User: A methionine on a helix, next to a set of strands, marks this site on a bacterial CheW-like domain-containing protein. I have an 80-residue minibinder to go with it.

Target: MSQNENTAEDPMLQWVTYQLEDEFYGINVMQVQEVLRLMEIAPVPGAPSYVLGIINVRGNVVTVIDTRARFGLSTKEPDESSRIVIVEVSGHVIGMLVDSVAEVVYLRQSEIDTAPNISDDSSRFIQGVCNREKYLLILVDVNKLLNDEEISDINEL

Starting binder: QKVYIEVLFNDLKYEDGQWTDEGEYIDKDGKKKKYKVFSLFEDEDDEDKYYLLVKYEKDGKEKKQAFKVKKGKKYELELQ

Predicted starting complex, target first:
Amino acid sequence: MSQNENTAEDPMLQWVTYQLEDEFYGINVMQVQEVLRLMEIAPVPGAPSYVLGIINVRGNVVTVIDTRARFGLSTKEPDESSRIVIVEVSGHVIGMLVDSVAEVVYLRQSEIDTAPNISDDSSRFIQGVCNREKYLLILVDVNKLLNDEEISDINEL
Amino acid sequence: QKVYIEVLFNDLKYEDGQWTDEGEYIDKDGKKKKYKVFSLFEDEDDEDKYYLLVKYEKDGKEKKQAFKVKKGKKYELELQ
Repeated sequence: MSQNENTAEDPMLQWVTYQLEDEFYGINVMQVQEVLRLMEIAPVPGAPSYVLGIINVRGNVVTVIDTRARFGLSTKEPDESSRIVIVEVSGHVIGMLVDSVAEVVYLRQSEIDTAPNISDDSSRFIQGVCNREKYLLILVDVNKLLNDEEISDINEL
Repeated sequence: QKVYIEVLFNDLKYEDGQWTDEGEYIDKDGKKKKYKVFSLFEDEDDEDKYYLLVKYEKDGKEKKQAFKVKKGKKYELELQ
């Protein structure tokens, strides 16, 4: 078998990496719809605390969440490095505001380890981890990013 | 049985905050198929490099693939 080729037994998949604080996270490229530069986010009165507001993407209204807030991290003011990663969660398109988008990496399934703190409900979206040469990459399953109640709350906006 | 698309960074269109492009390729069965560039973003550490995100159909399913590319260079990119 070739060490660098995609195989059915140990597929090599691509992950878009982004940063929150000093940590790196990955989203499977199949779950990414767009990566946008920061744009004006219109606030929505009464929205949950982790919801920043809405943006208009080519005529479609997309809810943008504060990913730091959703992950229980300290919030910060967006800057020119900030990006909005558009993903689909349970049939709903949302934007994830992140500190930056860094690169795309290839990982084999065999390179992905079990997350060290796996029993915490606030970490249910963590799919695994991968030790990179310079950092730990935390892999996120965006399908688990929001629970049913959170999805319902966003839909009522 | 390798399938390629040809993309030139400079021919991408910039619309509503993103770069986009559409094109055609011939799949392994000789059928014409379409691909779409749906995102482009800079590599954080290498300012000459970008990630070009492409979607296409394979075996009735949508696939997405990223390629590391340079501005001003024409690429023959292999679809998985």

How should I read the results of mutating the binder?

Model: Every structure and outcome here is computed, with no binding measurements behind it. Each mutant is built on and compared with the current lead, initially your starting binder.

User: What does L53F/K64I do?

Model: It is predicted to destabilize the complex strongly. In the starting binder, L53 rests against target V29, while K64 lies along target V29 and M30 and hydrogen-bonds to the backbone of M30 and V32. The mutant has no reliable placement. Isoleucine cannot supply lysine's side-chain hydrogen bonds, a plausible cause, though the larger F53 may contribute.

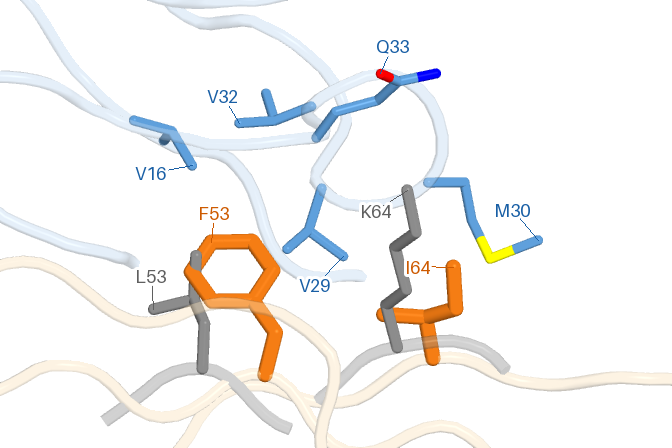
L53F and K64I near target V29, M30, V32 and Q33, with old side chains gray, new ones orange and target residues blue. Dashes in these pictures mark polar contacts in a single prediction; the text counts only contacts that most of the models share.

User: And K63L/K64F?

Model: The predicted effect is strongly negative, again without a trustworthy binding arrangement. Binder K63 only grazes target M30, so K64 is the likelier culprit: phenylalanine has no amino group to offer the target's backbone carbonyls.

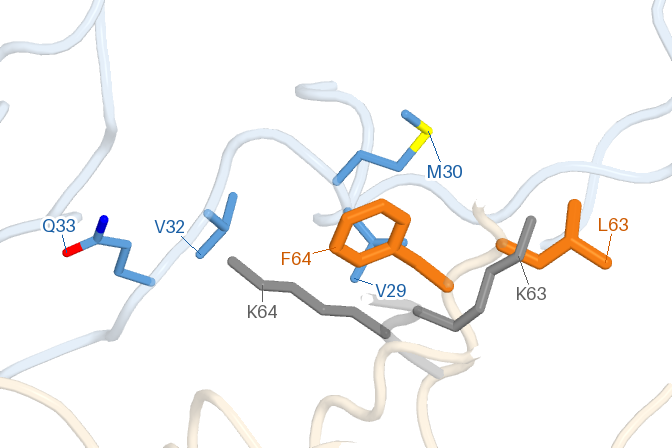
K63L and K64F beside target V29, M30, V32 and Q33.

User: How does E62P/A66P fare?

Model: This mutant is predicted to destabilize the complex, and its position is uncertain. Binder E62 hardly meets target M30, but A66 hydrogen-bonds through its backbone to target Q14 and sits against V104. Proline lacks an amide hydrogen, so either mutation could disrupt the binder strand they share.

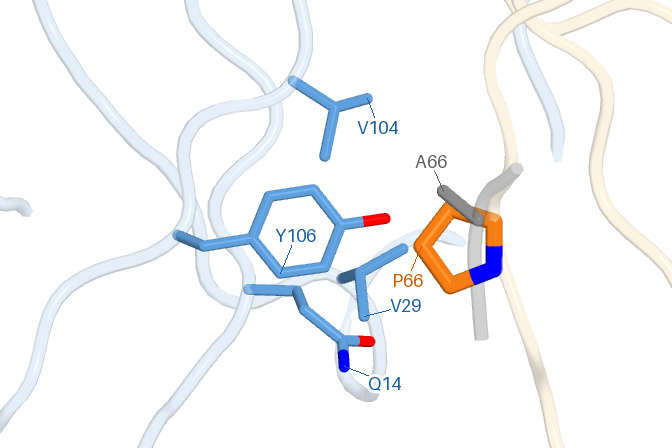
A66P with target Q14, V29, V104 and Y106.

User: What about G17W/K64I?

Model: The predicted effect is negative and large, with no dependable docking. Binder G17, in a loop just brushing target L36, may not tolerate tryptophan's bulk. Losing K64's hydrogen bonds is the common thread with the earlier mutants at that position, although none tests it alone.

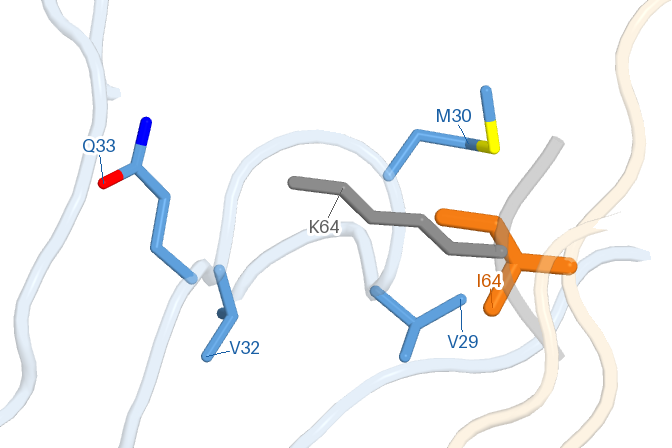
K64I next to target V29, M30, V32 and Q33.

User: Next is E62Q/A66I.

Model: It is predicted to destabilize the complex, leaving the binder's placement unclear. E62Q is a mild change at the interface edge. I suspect A66I more, since a branched side chain may not fit where alanine nestles against target V104.

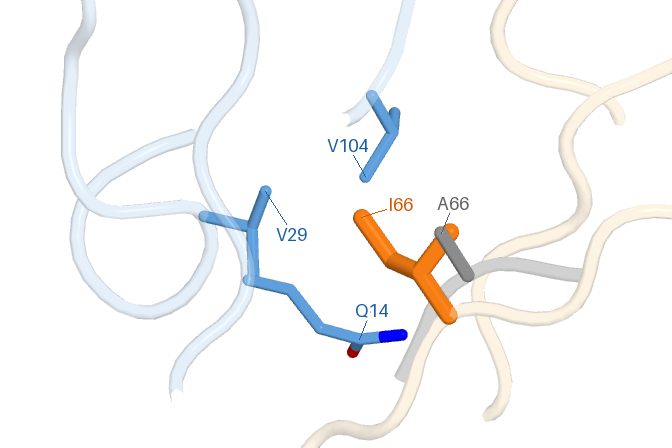
A66I among target Q14, V29 and V104.

User: What happens with K36R/E44K?

Model: The predicted effect is positive, and this mutant becomes the current lead. Binder position 36 makes no lasting target contact with either side chain. K44 keeps E44's packing and backbone hydrogen bond with target A102, and adds hydrogen bonds to Q19 and S100, with packing on S100. That reach may help, even as binder F41 loses touch with target V16 and V104, but K36R could share the credit.

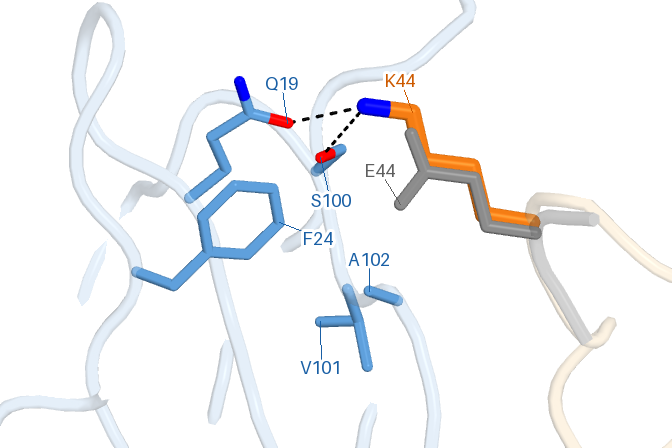
E44K near target Q19, S100 and A102.

User: And Q18S/F41E on that background?

Model: The pair is predicted to destabilize the complex. Binder Q18 lies against target E34 and hydrogen-bonds to the V35 backbone, whereas S18 bonds to R58. E41 forms a salt bridge with target R83 and retains V101, but gives up the phenyl ring's contact with V35. The binder shifts, losing its hold on target Q33 too. A charged group seems a poor substitute on this valine-rich patch.

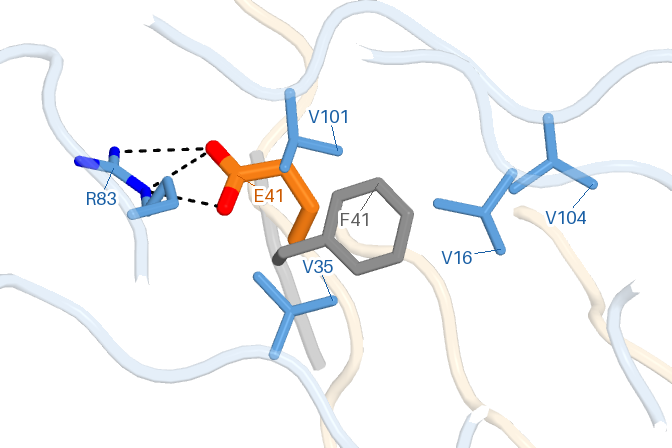
F41E with target V35, R83 and V101.

User: How about E42A/A66V?

Model: Here the predicted effect is strongly negative. Alanine removes binder E42's salt bridges to target R37 and R83. V66 adds contact with target V29 and a backbone hydrogen bond to Y106, but the binder moves, and its F38 and S39 disengage from target Q33 and V35. The lost charge, the added bulk or both could be responsible.

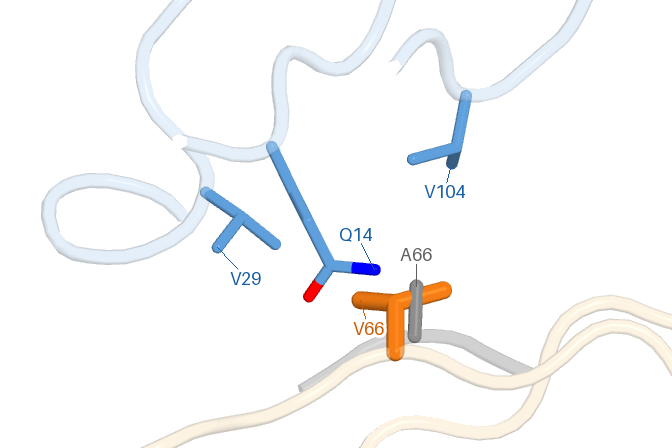
A66V beside target Q14, V29 and V104.

User: What is predicted for D43V/Q65H?

Model: It is predicted to destabilize the complex. Valine removes the like-charge encounter between binder D43 and target E103. H65 hydrogen-bonds to target Q14 and packs against it and Y106, where Q65 only skims Q14. Binder Y51 also gains a bond to the target V104 backbone. These changes look favorable, so the contacts do not explain the result.

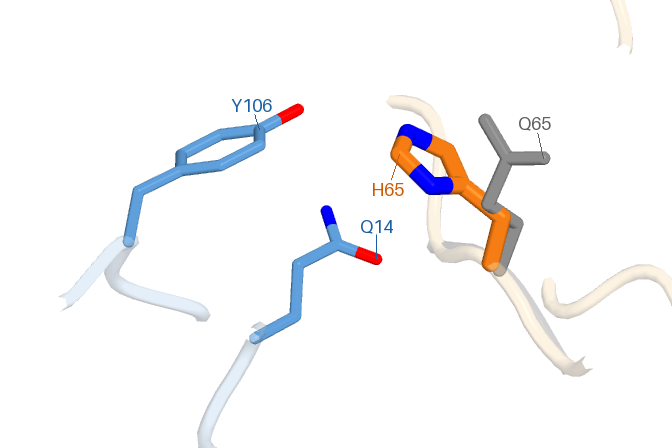
Q65H with target Q14 and Y106.

User: And E42N/A66F?

Model: A large negative effect is predicted, with no convincing placement. Neutral asparagine cannot form salt bridges with target R37 and R83, and phenylalanine may crowd target V104. Their shares cannot be separated.

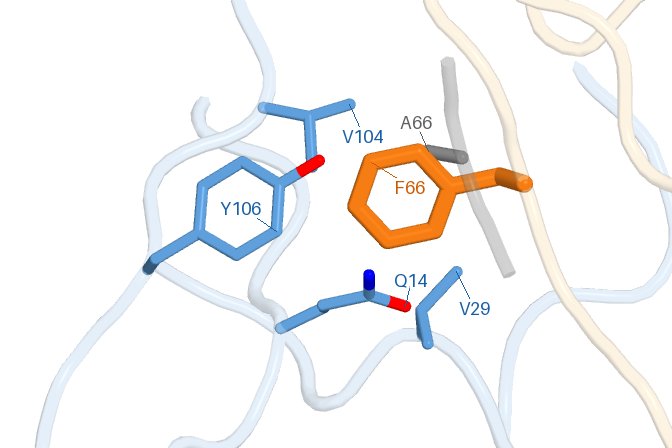
A66F near target Q14, V29, V104 and Y106.

User: What does E42Q/E62D do?

Model: It is predicted to destabilize the complex substantially. Binder Q42 loses the salt bridges and merely grazes target V101, and K44 drops its hydrogen bond to target S100. Binder position 62 stays at the fringe of target M30. That suggests the charge at 42 matters in this lead, although E62D might affect the binder's own strand.

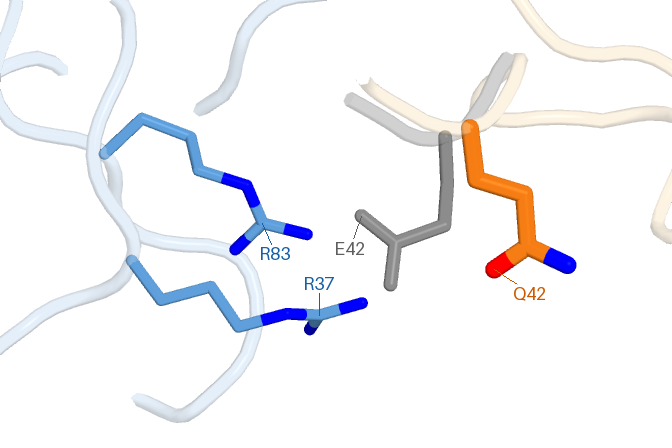
E42Q with target R37 and R83.

User: How does Y51W/A66E compare?

Model: Its predicted effect is negative. Binder W51 covers target E103 and V104 as tyrosine does, while E66 hydrogen-bonds to target Q14 and Y106 and packs against V104 and Y106. However, the binder shifts, gaining some contacts while losing those of D16 with target R58 and F38 with Q33. The larger side chains may be accommodated only by moving the whole binder.

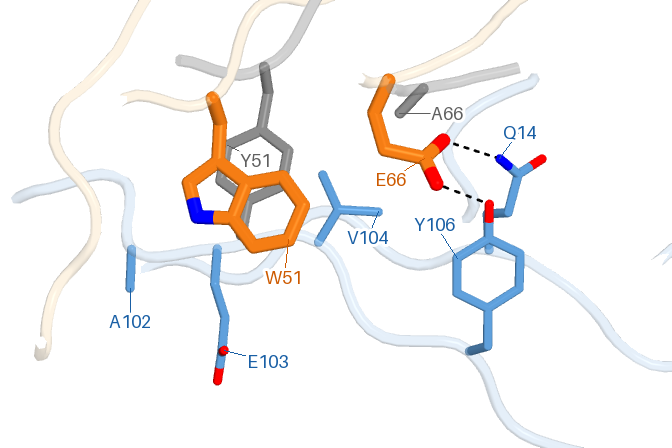
Y51W and A66E beside target Q14, E103, V104 and Y106.

User: Next, S39L/K44D.

Model: This mutant is predicted to stabilize the complex and takes over as the current lead. Binder S39 contacts target E34 and hydrogen-bonds to the V35 backbone. L39 has no persistent contact, but its neighbor L40 now settles against E34 and V35, and binder Q18 meets target R58. D44 retains only packing with target A102, and the D43 repulsion with target E103 disappears. The rearrangement around L40 may outweigh the lost hydrogen bonds, though neither mutation is isolated.

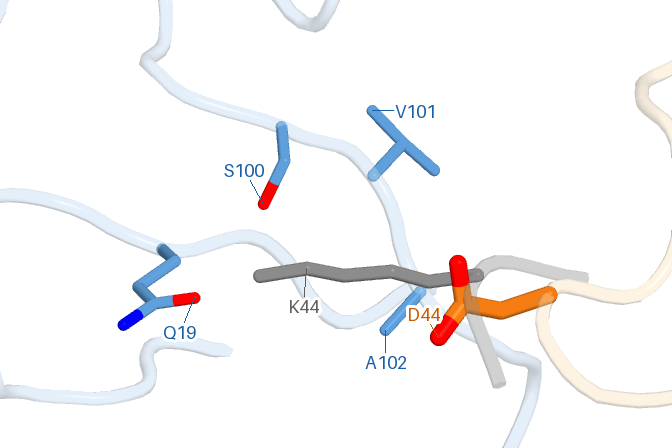
K44D near target Q19, S100 and A102.

User: What about F41Y/L53R?

Model: The predicted effect is sharply negative, and no reliable arrangement emerges. In the current lead, F41 lies across target V16, V101, E103 and V104, while L53 is loosely beside target V29, V32 and Q33. Adding a hydroxyl and a charge in these largely nonpolar surroundings is probably costly.

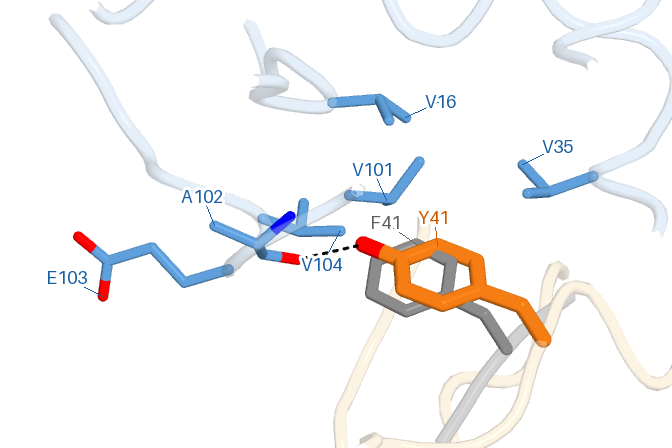
F41Y among target V16, V101, E103 and V104.

User: And N10E/F41E?

Model: It is predicted to destabilize the complex severely. Binder position 10 has no stable target contact either way. E41 again pairs with target R83, keeping only V101 from the ring's packing. The binder shifts, with K55 reaching target Q33 but L40 leaving E34. With a different partner mutation this time, F41E looks the likelier cause.

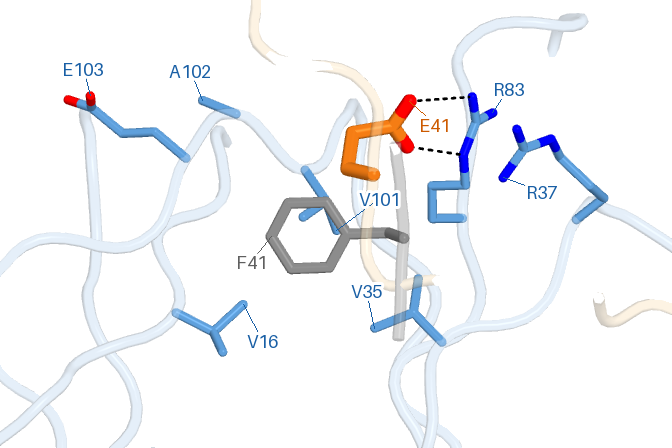
F41E with target V16, R83, V101 and E103.

User: How does L40A/L53I turn out?

Model: Its predicted effect is strongly negative. Binder A40 scarcely reaches target V35, whereas leucine covers E34 and V35. I53 gains contact with target V29 and binder F38 meets target E34, but backbone-mediated hydrogen bonds from K64 to target M30 and A66 to Y106 disappear. Losing L40's bulk plausibly loosens the interface, though branching at 53 could also matter.

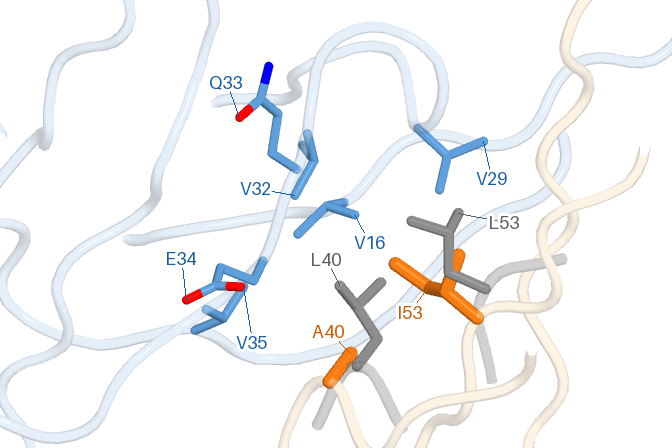
L40A and L53I near target V29, E34 and V35.

User: What does D44K/K49I do?

Model: It is predicted to stabilize the complex, making it the current lead. Binder K44 only brushes target Q19 and A102, where D44 packs against A102, and F41 picks up that contact. Position 49 has no sustained target contact before or after. The contacts explain little. Isoleucine may support its binder strand, and since both directions of the lysine–aspartate swap accompany gains, no charge preference at 44 is established.

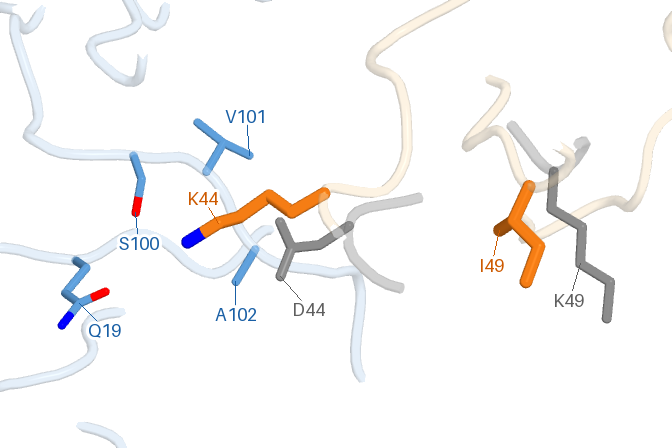
D44K and K49I with target Q19, S100 and A102.

User: And E42A/F67L?

Model: The predicted effect is about neutral, so the current lead stays. Binder A42 loses the salt bridge to target R37, and position 67 has no steady contact with either side chain. Binder K44 regains hydrogen bonds to target Q19 and S100, while F41 trades target A102 for V16. These may compensate. E42 also has no bridge to target R83 in this lead, so its value appears to depend on the background.

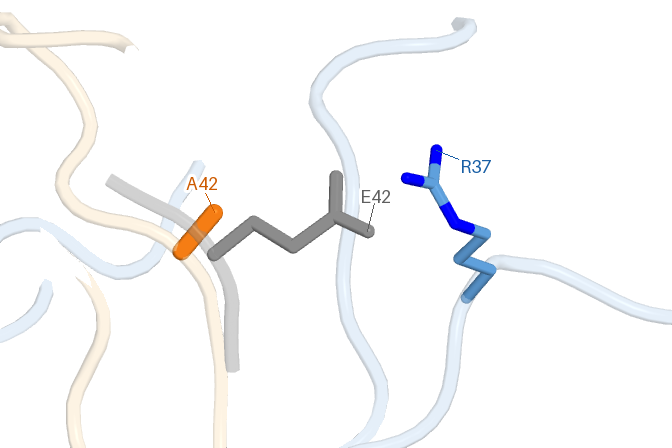
E42A beside target R37.

User: Which design is best overall?

Model: The one carrying K36R/S39L/E44K/K49I. It is predicted to form a much more stable complex than the starting binder, with a confidently modelled interface.

Final binder: QKVYIEVLFNDLKYEDGQWTDEGEYIDKDGKKKKYRVFLLFEDKDDEDIYYLLVKYEKDGKEKKQAFKVKKGKKYELELQ

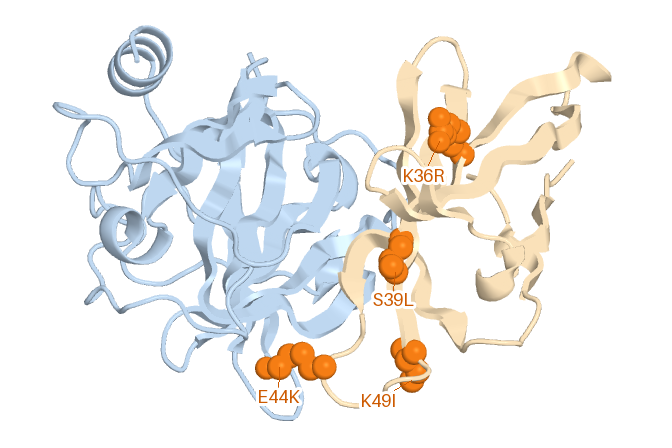
The final complex, with the target pale blue, the binder pale orange and side chains that differ from the start as orange spheres.

User: So what does this target want from a binder?

Model: The predictions favor a nonpolar center with polar anchors around it, though paired mutations make each assignment an inference. Binder F41 supplies an aromatic ring over target V35 and V101 through V104. L40 provides aliphatic bulk against target E34 and V35, and Y51 covers target E103 and V104. Binder K64 offers a long hydrogen-bond donor to the target backbone at M30 and V32. A small A66 fits against target V104 while its backbone bonds to Q14 and Y106.

At the edges, binder D16 and Q18 rest against target R58. An acid at binder 42 pairs with target R37, but appears dispensable in the final background, and position 44 accepts either charge.

The predictions argue against polar groups at binder 41, shrinking 40, hydrophobic replacements at 64, and larger residues or proline at 66. Leucine remains the safest choice at 53. Extra contacts alone are no guarantee, especially when making them shifts the binder away from its other anchors.